The nanobody covered a largely helical surface of a DUF167 domain-containing protein from Chaetomiaceae, where a helix rich in arginine and glutamate lay beside a tryptophan-bearing patch and a short loop.

Target sequence: MASRAIWYELAAKQAARNTLFLRCDITTGAPTSRQGIIAITEPAIKISVAAPARERRANHAVVKVLAEALNLRESNVQIIRGIKSRVKTFTAQGWWIDEPGEDRCLRRVLEYLEEARLNGGRRR

Starting nanobody (VHH): QVQLQESGGGLVQPGGSLRLSCAASGLTGSIRNMGWFRQAPGKEREFVAMIFGRTGSADYADSVKGRFTISRDNGKNTVYLQMDSLKPEDTAVYYCAAETRGSYSGGYGYGFDSWGQGTQVTVSS

Co-folded model of the target and the binder:
């Protein structure tokens, strides 16, 4: 429902692409060593970034974290809600998101995000 | 870099079976996931199956679900595709692919970024 952190919308028209939605709760100004995905919770993916609490820098830092985690280009990840808010919503698009099967897509998303969460402290 | 080598392709009658193998070498510690794609003449390369490196769980294209099984050697960098109940529409070059992590895919990496040369599978009556 509206409280989910991760959801998926099938393309409504033949030319449109499937879209993955990611609701994130952002902590700014963190030490670089703690930057990344901290927790995956039902209402939000908790993400910490070293960037200051300035909207453009913080938003871009989150885009980089998400794109790397999901193995997508940064240009395929965009903020669509919460530009000036701690709670933000991002979209992602890519070939594996365009494939049919919401459950399959969501399982892949969770695998990617969990791996990124577990590896965050071991990598720069 | 990661190098991938497919084997096991061939000619088979409809309803028959084949088992493809893919051996990974090189910087194999960077592999996140491995999978199989295929490309028929005049068509775009399409996803067939993948196996998640962390959990070993598998994902399949709808067109092969129930007929194909992806697996891997325990602790090794070899992935298999068991193809049963083969149909003429399964005829294609099959490519092994790997997703790698870290700096190799950072910022500009996406999807499967390492590919084998392919092995031909022909299903003909």
């Amino acid at each position: 429902m509206a409280s989910r952190a991760i959801w998926y919308e099938l393309a409504a028209k033949q030319a449109a692409r499937n879209t993955l939605f990611l609701r994130c709760d952002i902590t700014t100004g963190a030490p670089t060593s703690r930057q990344g995905i901290i927790a995956i919770t039902e209402p939000a993916i908790k993400i910490s970034v070293a960037a200051p609490a300035r909207e453009r820098r913080a938003n871009h830092a989150v885009v980089k974290v998400l794109a790397e985690a999901l193995n997508l280009r940064e240009s395929n990840v965009q903020i669509i809600r919460g530009i000036k808010s701690r709670v933000k919503t991002f979209t992602a698009q890519g070939w594996w998101i365009d494939e049919p099967g919401e459950d399959r897509c969501l399982r892949r998303v969770l695998e990617y995000l969990e791996e990124a969460r577990l590896n965050g402290g071991r990598r720069r | 870099q990661v190098q991938l080598q497919e084997s096991g392709g061939g000619l088979v009658q409809p309803g028959g079976s084949l088992r493809l193998s893919c051996a990974a070498s090189g910087l194999t510690g960077s592999i996140r996931n491995m999978g199989w794609f295929r490309q028929a003449p005049g068509k775009e390369r399409e996803f067939v199956a993948m196996i998640f490196g962390r959990t070993g769980s598998a994902d399949y294209a709808d067109s092969v679900k129930g007929r194909f099984t992806i697996s891997r050697d325990n602790g090794k960098n070899t992935v298999y595709l068991q193809m049963d109940s083969l149909k003429p529409e399964d005829t294609a070059v099959y490519y092994c692919a790997a997703e790698t992590r870290g700096s190799y895919s950072g910022g500009y990496g996406y999807g499967f970024d390492s590919w084998g040369q392919g092995t031909q599978v022909t299903v003909s009556s």

All structures and binding effects described here came from computation rather than measurement. Residues are numbered sequentially along each chain, not by an antibody scheme. Edits always refer to the binder, and each variant was compared with the reference, the best design up to that point, initially the starting nanobody.

T55→D in CDR2 gave a poorer predicted binder. The threonine had hydrogen-bonded to and rested against target E111. The variant could not be placed reliably on the target, but repulsion between neighbouring carboxylates was a plausible cause.

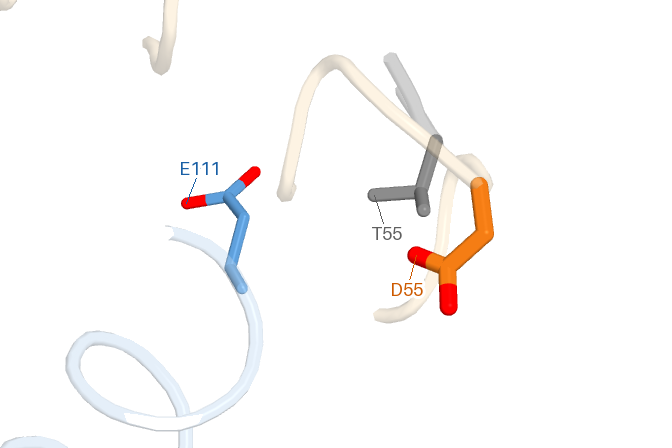
T55→D beside target E111, with the old side chain in gray, the new one in orange and target residues in blue. Only one of the repeated predictions is pictured each time, with dashes for its possible hydrogen bonds; only those that persist from model to model count as bonds in the text.

G111→L in CDR3 made the nanobody less likely to bind, by the model. The glycine backbone had hydrogen-bonded to target N71. With leucine the binding mode was uncertain, suggesting that the loop needed glycine's small size or flexibility.

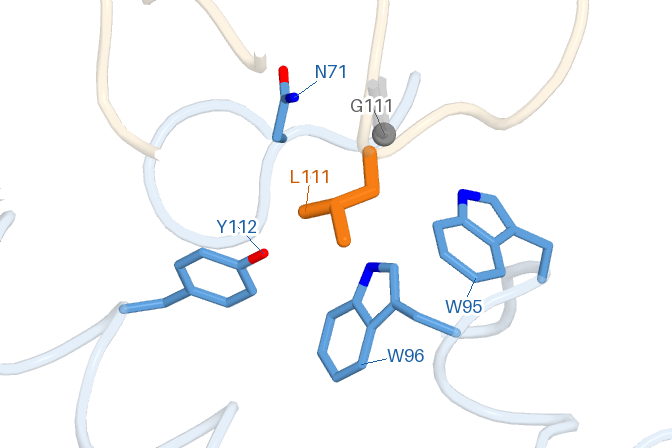
G111→L with target N71, W95, W96 and Y112.

S57→I/G111→D was a far poorer predicted binder. S57 in CDR2 had only grazed target E111, while the second edit put a charge at the glycine bonded to target N71. No dependable complex emerged, and the two effects could not be separated.

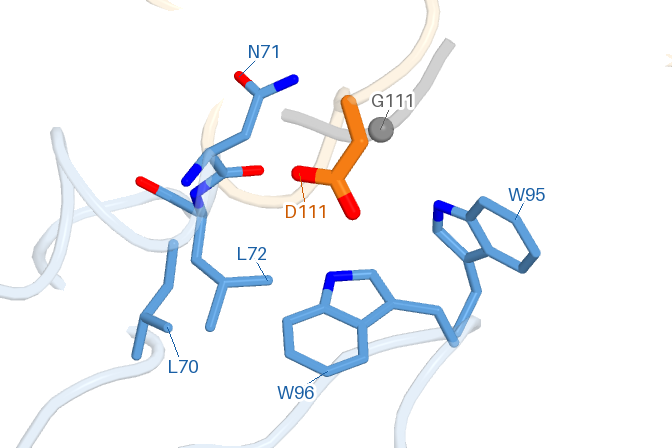
G111→D overlaid on the reference pose, near target N71, W95 and W96.

With N33→Y/G111→A, binding was less likely, by the model. N33 in CDR1 had made marginal contact with target Y112, and the variant's orientation was unresolved. Even a methyl group at binder position 111 may have been unwelcome, although the bulky tyrosine could equally have been responsible.

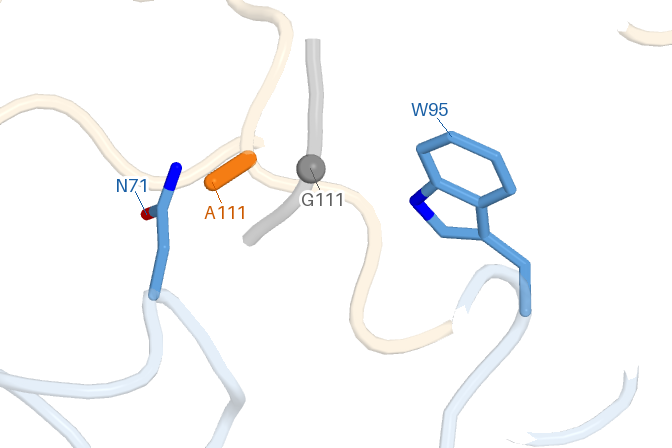
G111→A overlaid on the reference pose, with target N71 and W95.

F52→L/G111→D left the nanobody much less likely to bind, by the model. The CDR2 phenylalanine had lain against target R108 and E111, and leucine offered no flat ring for that surface. The variant had no trustworthy placement, and the accompanying glycine replacement prevented assigning blame to leucine.

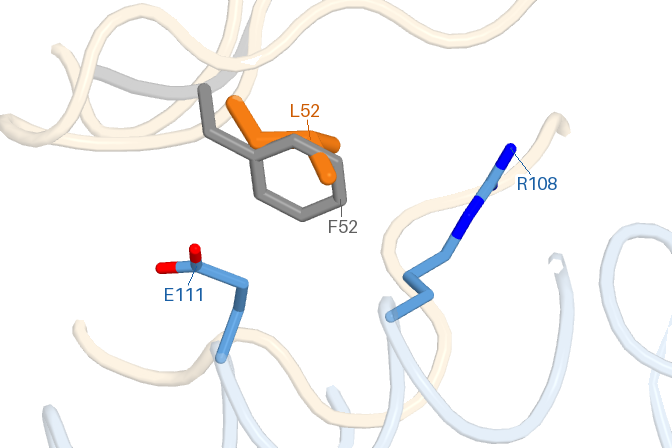
F52→L overlaid on the reference pose, with target R108 and E111.

N33→M produced a better predicted binder and became the reference. Where asparagine had scarcely reached target Y112, methionine packed against both Y112 and R108, probably because its flexible, nonpolar chain suited the ring and the arginine's aliphatic stem. Binder M50 gained contact with target R104, and binder F52 and D59 with target R107. Binder D62 lost its salt bridge to R104, but binder K65 also ceased to crowd that like charge.

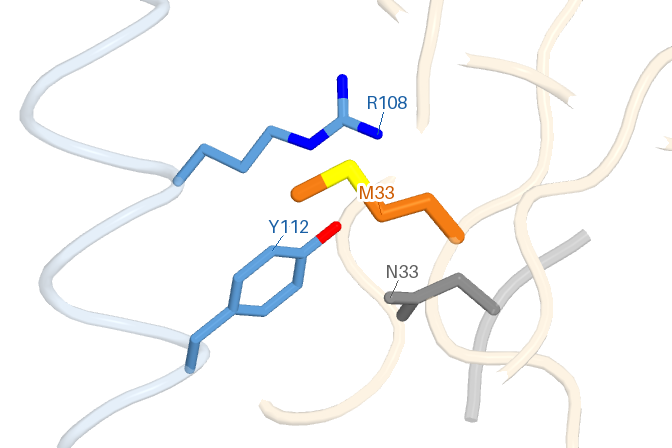
N33→M with target R108 and Y112.

Y110→N in CDR3 was less likely to bind, by the model. In the new reference, the tyrosine had packed against and hydrogen-bonded to target R104, while its backbone bonded to target E99 and R108. Asparagine merely brushed target W96, E99 and R108, apparently too short to span the site, and several CDR2 contacts also disappeared.

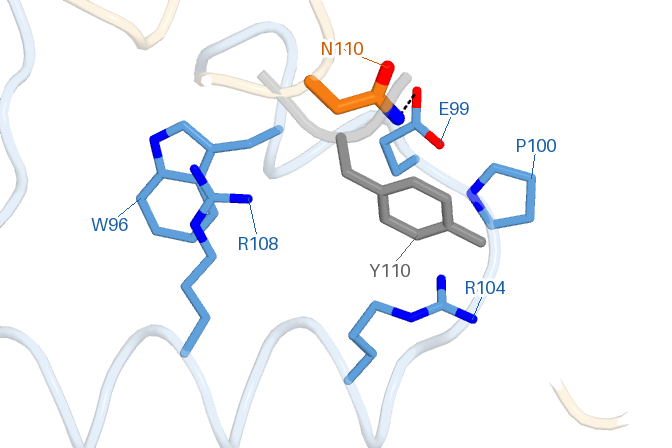
Y110→N with target W96, E99, R104 and R108.

G53→L/G106→E made binding more likely, by the model, and both edits were retained. Position 53 in CDR2 had no persistent target contact before or after. In CDR3, G106 had only skimmed target W95, whereas glutamate lay against that ring and formed a salt bridge with target R73. Binder S103, Y104 and S105 gained hydrogen bonds to target N71, although binder Y104 stopped packing against N71 and binder M33 against target Y112. The contacts pointed to the glutamate, but neither edit was tested alone.

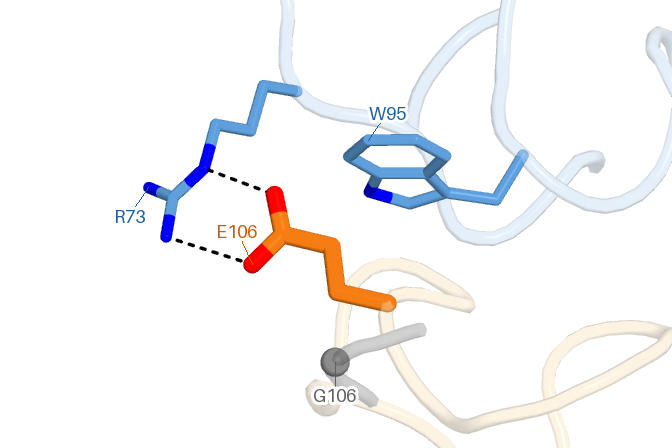
G106→E with target R73 and W95, the earlier binder overlaid on the new pose.

M50→Y in CDR2 yielded a better predicted binder and was carried forward. Both side chains packed against target R104, and binder M33 regained contact with target Y112. An aromatic face may have suited the arginine better, though the contacts changed little.

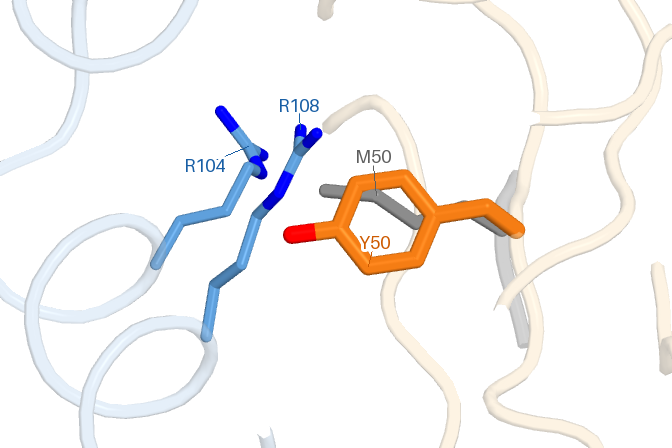
M50→Y with target R104 and R108.

Y104→S in CDR3 resulted in a poorer predicted binder. Serine preserved the backbone hydrogen bond to target N71 but lost the tyrosine's packing against target L72 and R73, implying that the ring contributed in its own right.

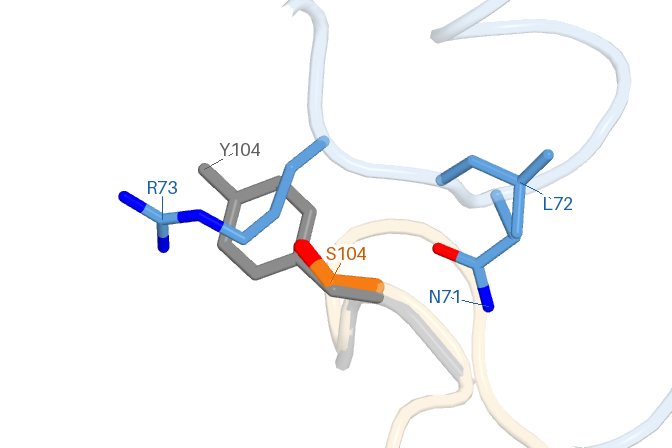
Y104→S with target N71, L72 and R73.

S57→N/D59→E in CDR2 was more likely to bind, by the model, and replaced the reference. The hydrogen bond from position 57 switched from target R107 to E111. D59 had formed salt bridges with target R104 and R107; glutamate kept only the latter, while still packing against R104. The longer side chains may have met their partners more comfortably, but the contacts alone did not explain the gain.

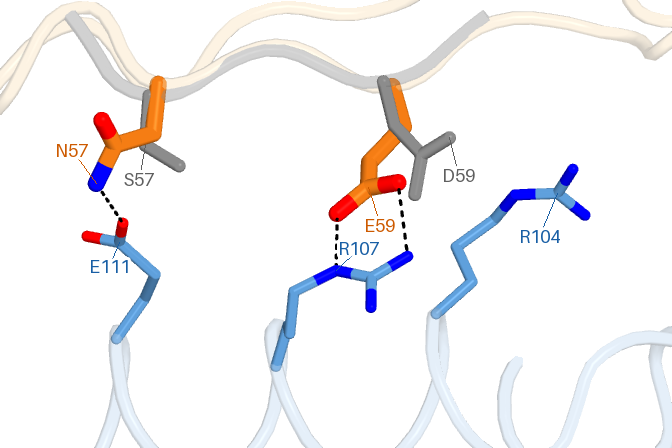
S57→N/D59→E with target R104, R107 and E111.

R54→M/E106→D gave a much poorer predicted binder. In CDR2, methionine retained the arginine's packing against target E115 and L118, but lost contact with target E114 and both the salt bridge and the hydrogen bond to target E111. The shorter aspartate still paired with target R73 but no longer packed against it or W95. Binder S105 also lost hydrogen bonds to target W96 and the N71 backbone. Either edit could have contributed.

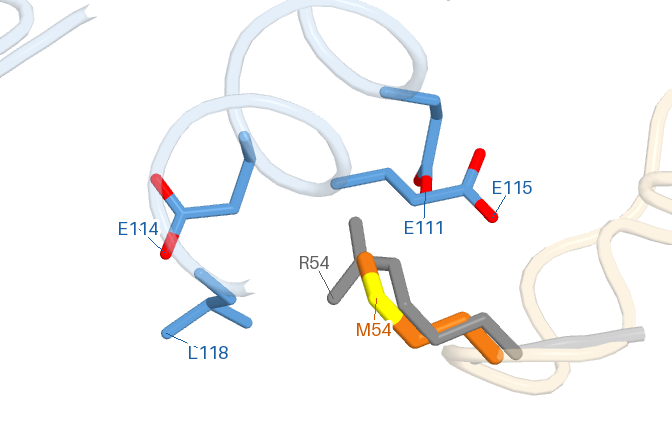
R54→M with target E111, E114, E115 and L118.

After G102→L/S103→R in CDR3, the nanobody was less likely to bind, by the model. Both original residues had hydrogen-bonded to target N71; leucine made no lasting contact and arginine only a glancing one. Binder T100 and Y104 lost their backbone bonds to N71 too, suggesting that the added bulk disturbed the loop, despite a new bond from binder R101 to the backbone of target E68.

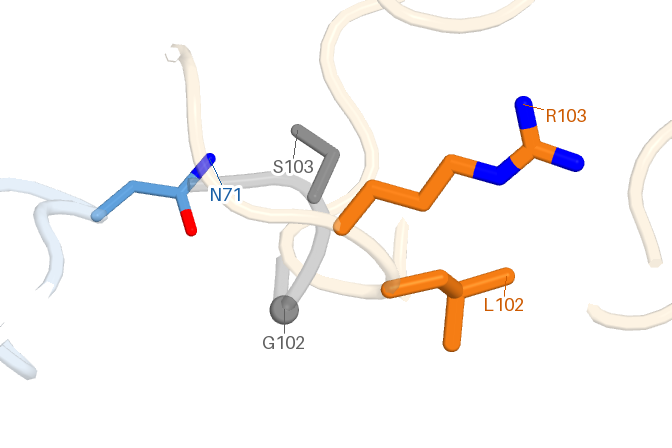
G102→L/S103→R with target N71.

Y110→R was a poorer predicted binder. Arginine kept the tyrosine's packing against target E99 and added a salt bridge to it, but gave up hydrogen bonds to target R104 and R108. Binder F52 and E99 also lost interactions with target Y112. The new ion pair apparently could not compensate, perhaps because it brought positive charge near the target's arginines.

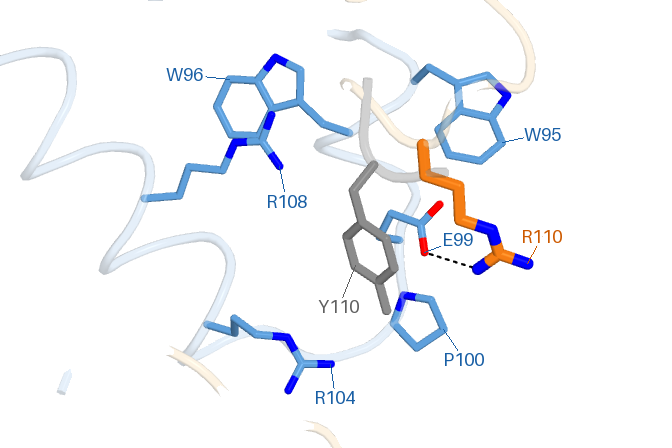
Y110→R with target E99, R104 and R108.

For G102→R/Y104→M, the model indicated a lower likelihood of binding. Arginine maintained the glycine's backbone bond to target N71, but methionine lost both the tyrosine's bond to N71 and its packing against target L72 and R73. Binder S103 and S105 each lost a bond to N71. This was consistent with a need for the ring, although the arginine's effect was not isolated.

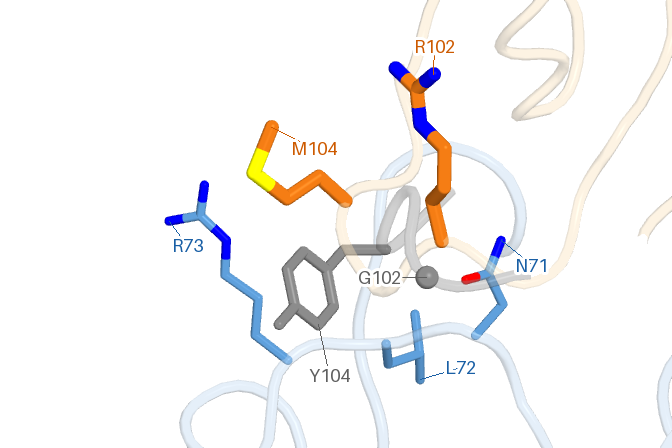
G102→R/Y104→M with target N71, L72 and R73.

R32→G/T55→R was far less likely to bind, by the model. R32 in CDR1 had formed a salt bridge with target E115, bonded to the backbone of target A69 and packed against target Y112, roles that required its side chain. The second edit replaced the compact threonine bonded to target E111. No reliable complex was obtained, so the contribution of each remained unknown.

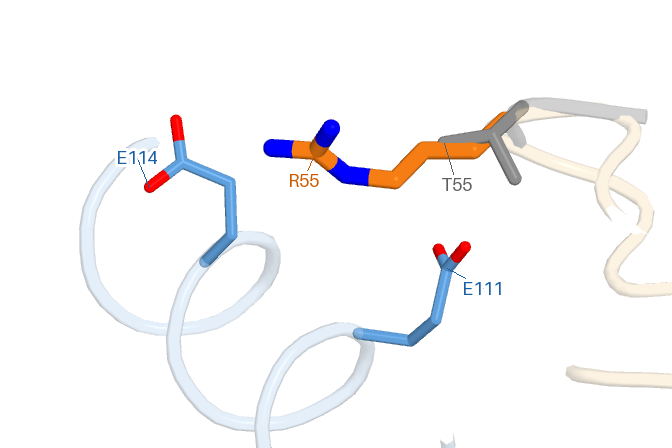
T55→R overlaid on the reference pose, with target E111 and E114.

S105→A in CDR3 left predicted binding essentially unchanged, and the reference was kept. Alanine preserved the backbone-to-backbone bond with target N71 but lost the serine's other hydrogen bonds to N71 and W96, and its packing against target W96. The hydroxyl therefore seemed dispensable despite those contacts.

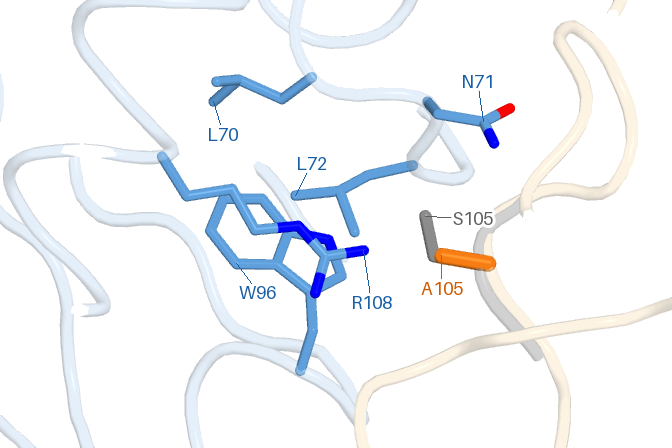
S105→A with target N71 and W96.

The best design carried N33→M/M50→Y/G53→L/S57→N/D59→E/G106→E. It was a far better predicted binder than the starting nanobody, with a confidently modelled interface.

Final sequence: QVQLQESGGGLVQPGGSLRLSCAASGLTGSIRMMGWFRQAPGKEREFVAYIFLRTGNAEYADSVKGRFTISRDNGKNTVYLQMDSLKPEDTAVYYCAAETRGSYSEGYGYGFDSWGQGTQVTVSS

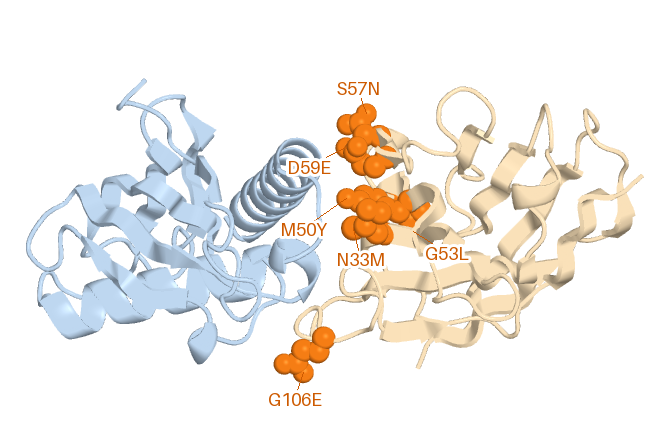
The final complex, with the target in pale blue, the binder in pale orange and side chains differing from the start as orange spheres.

Overall, the predictions favored a binder that gripped both the charged helix and the loop around target N71. On the helix, binder R32 and R54 paired with target E115 and E111, the neutral polar binder residues T55 and N57 bonded to E111, and binder E59 paired with target R107. Flexible binder M33 and aromatic Y50 and F52 supplied packing across target R104, R108 and Y112.

In CDR3, the favored arrangement surrounded target N71 with mainly backbone hydrogen bonds from binder residues 100 and 102–105. It placed tyrosine at binder position 104 against target L72 and R73, another at 110 beside target E99 and R104, and glutamate at 106 to reach target R73 and W95. Binder position 105 accepted serine or alanine. The predictions disfavored an acid at binder position 55 and the tested replacements of either CDR3 tyrosine. On evidence drawn mostly from paired edits, they also argued against replacing binder G111, enlarging G102 or S103, shortening E106, or removing R32 or R54.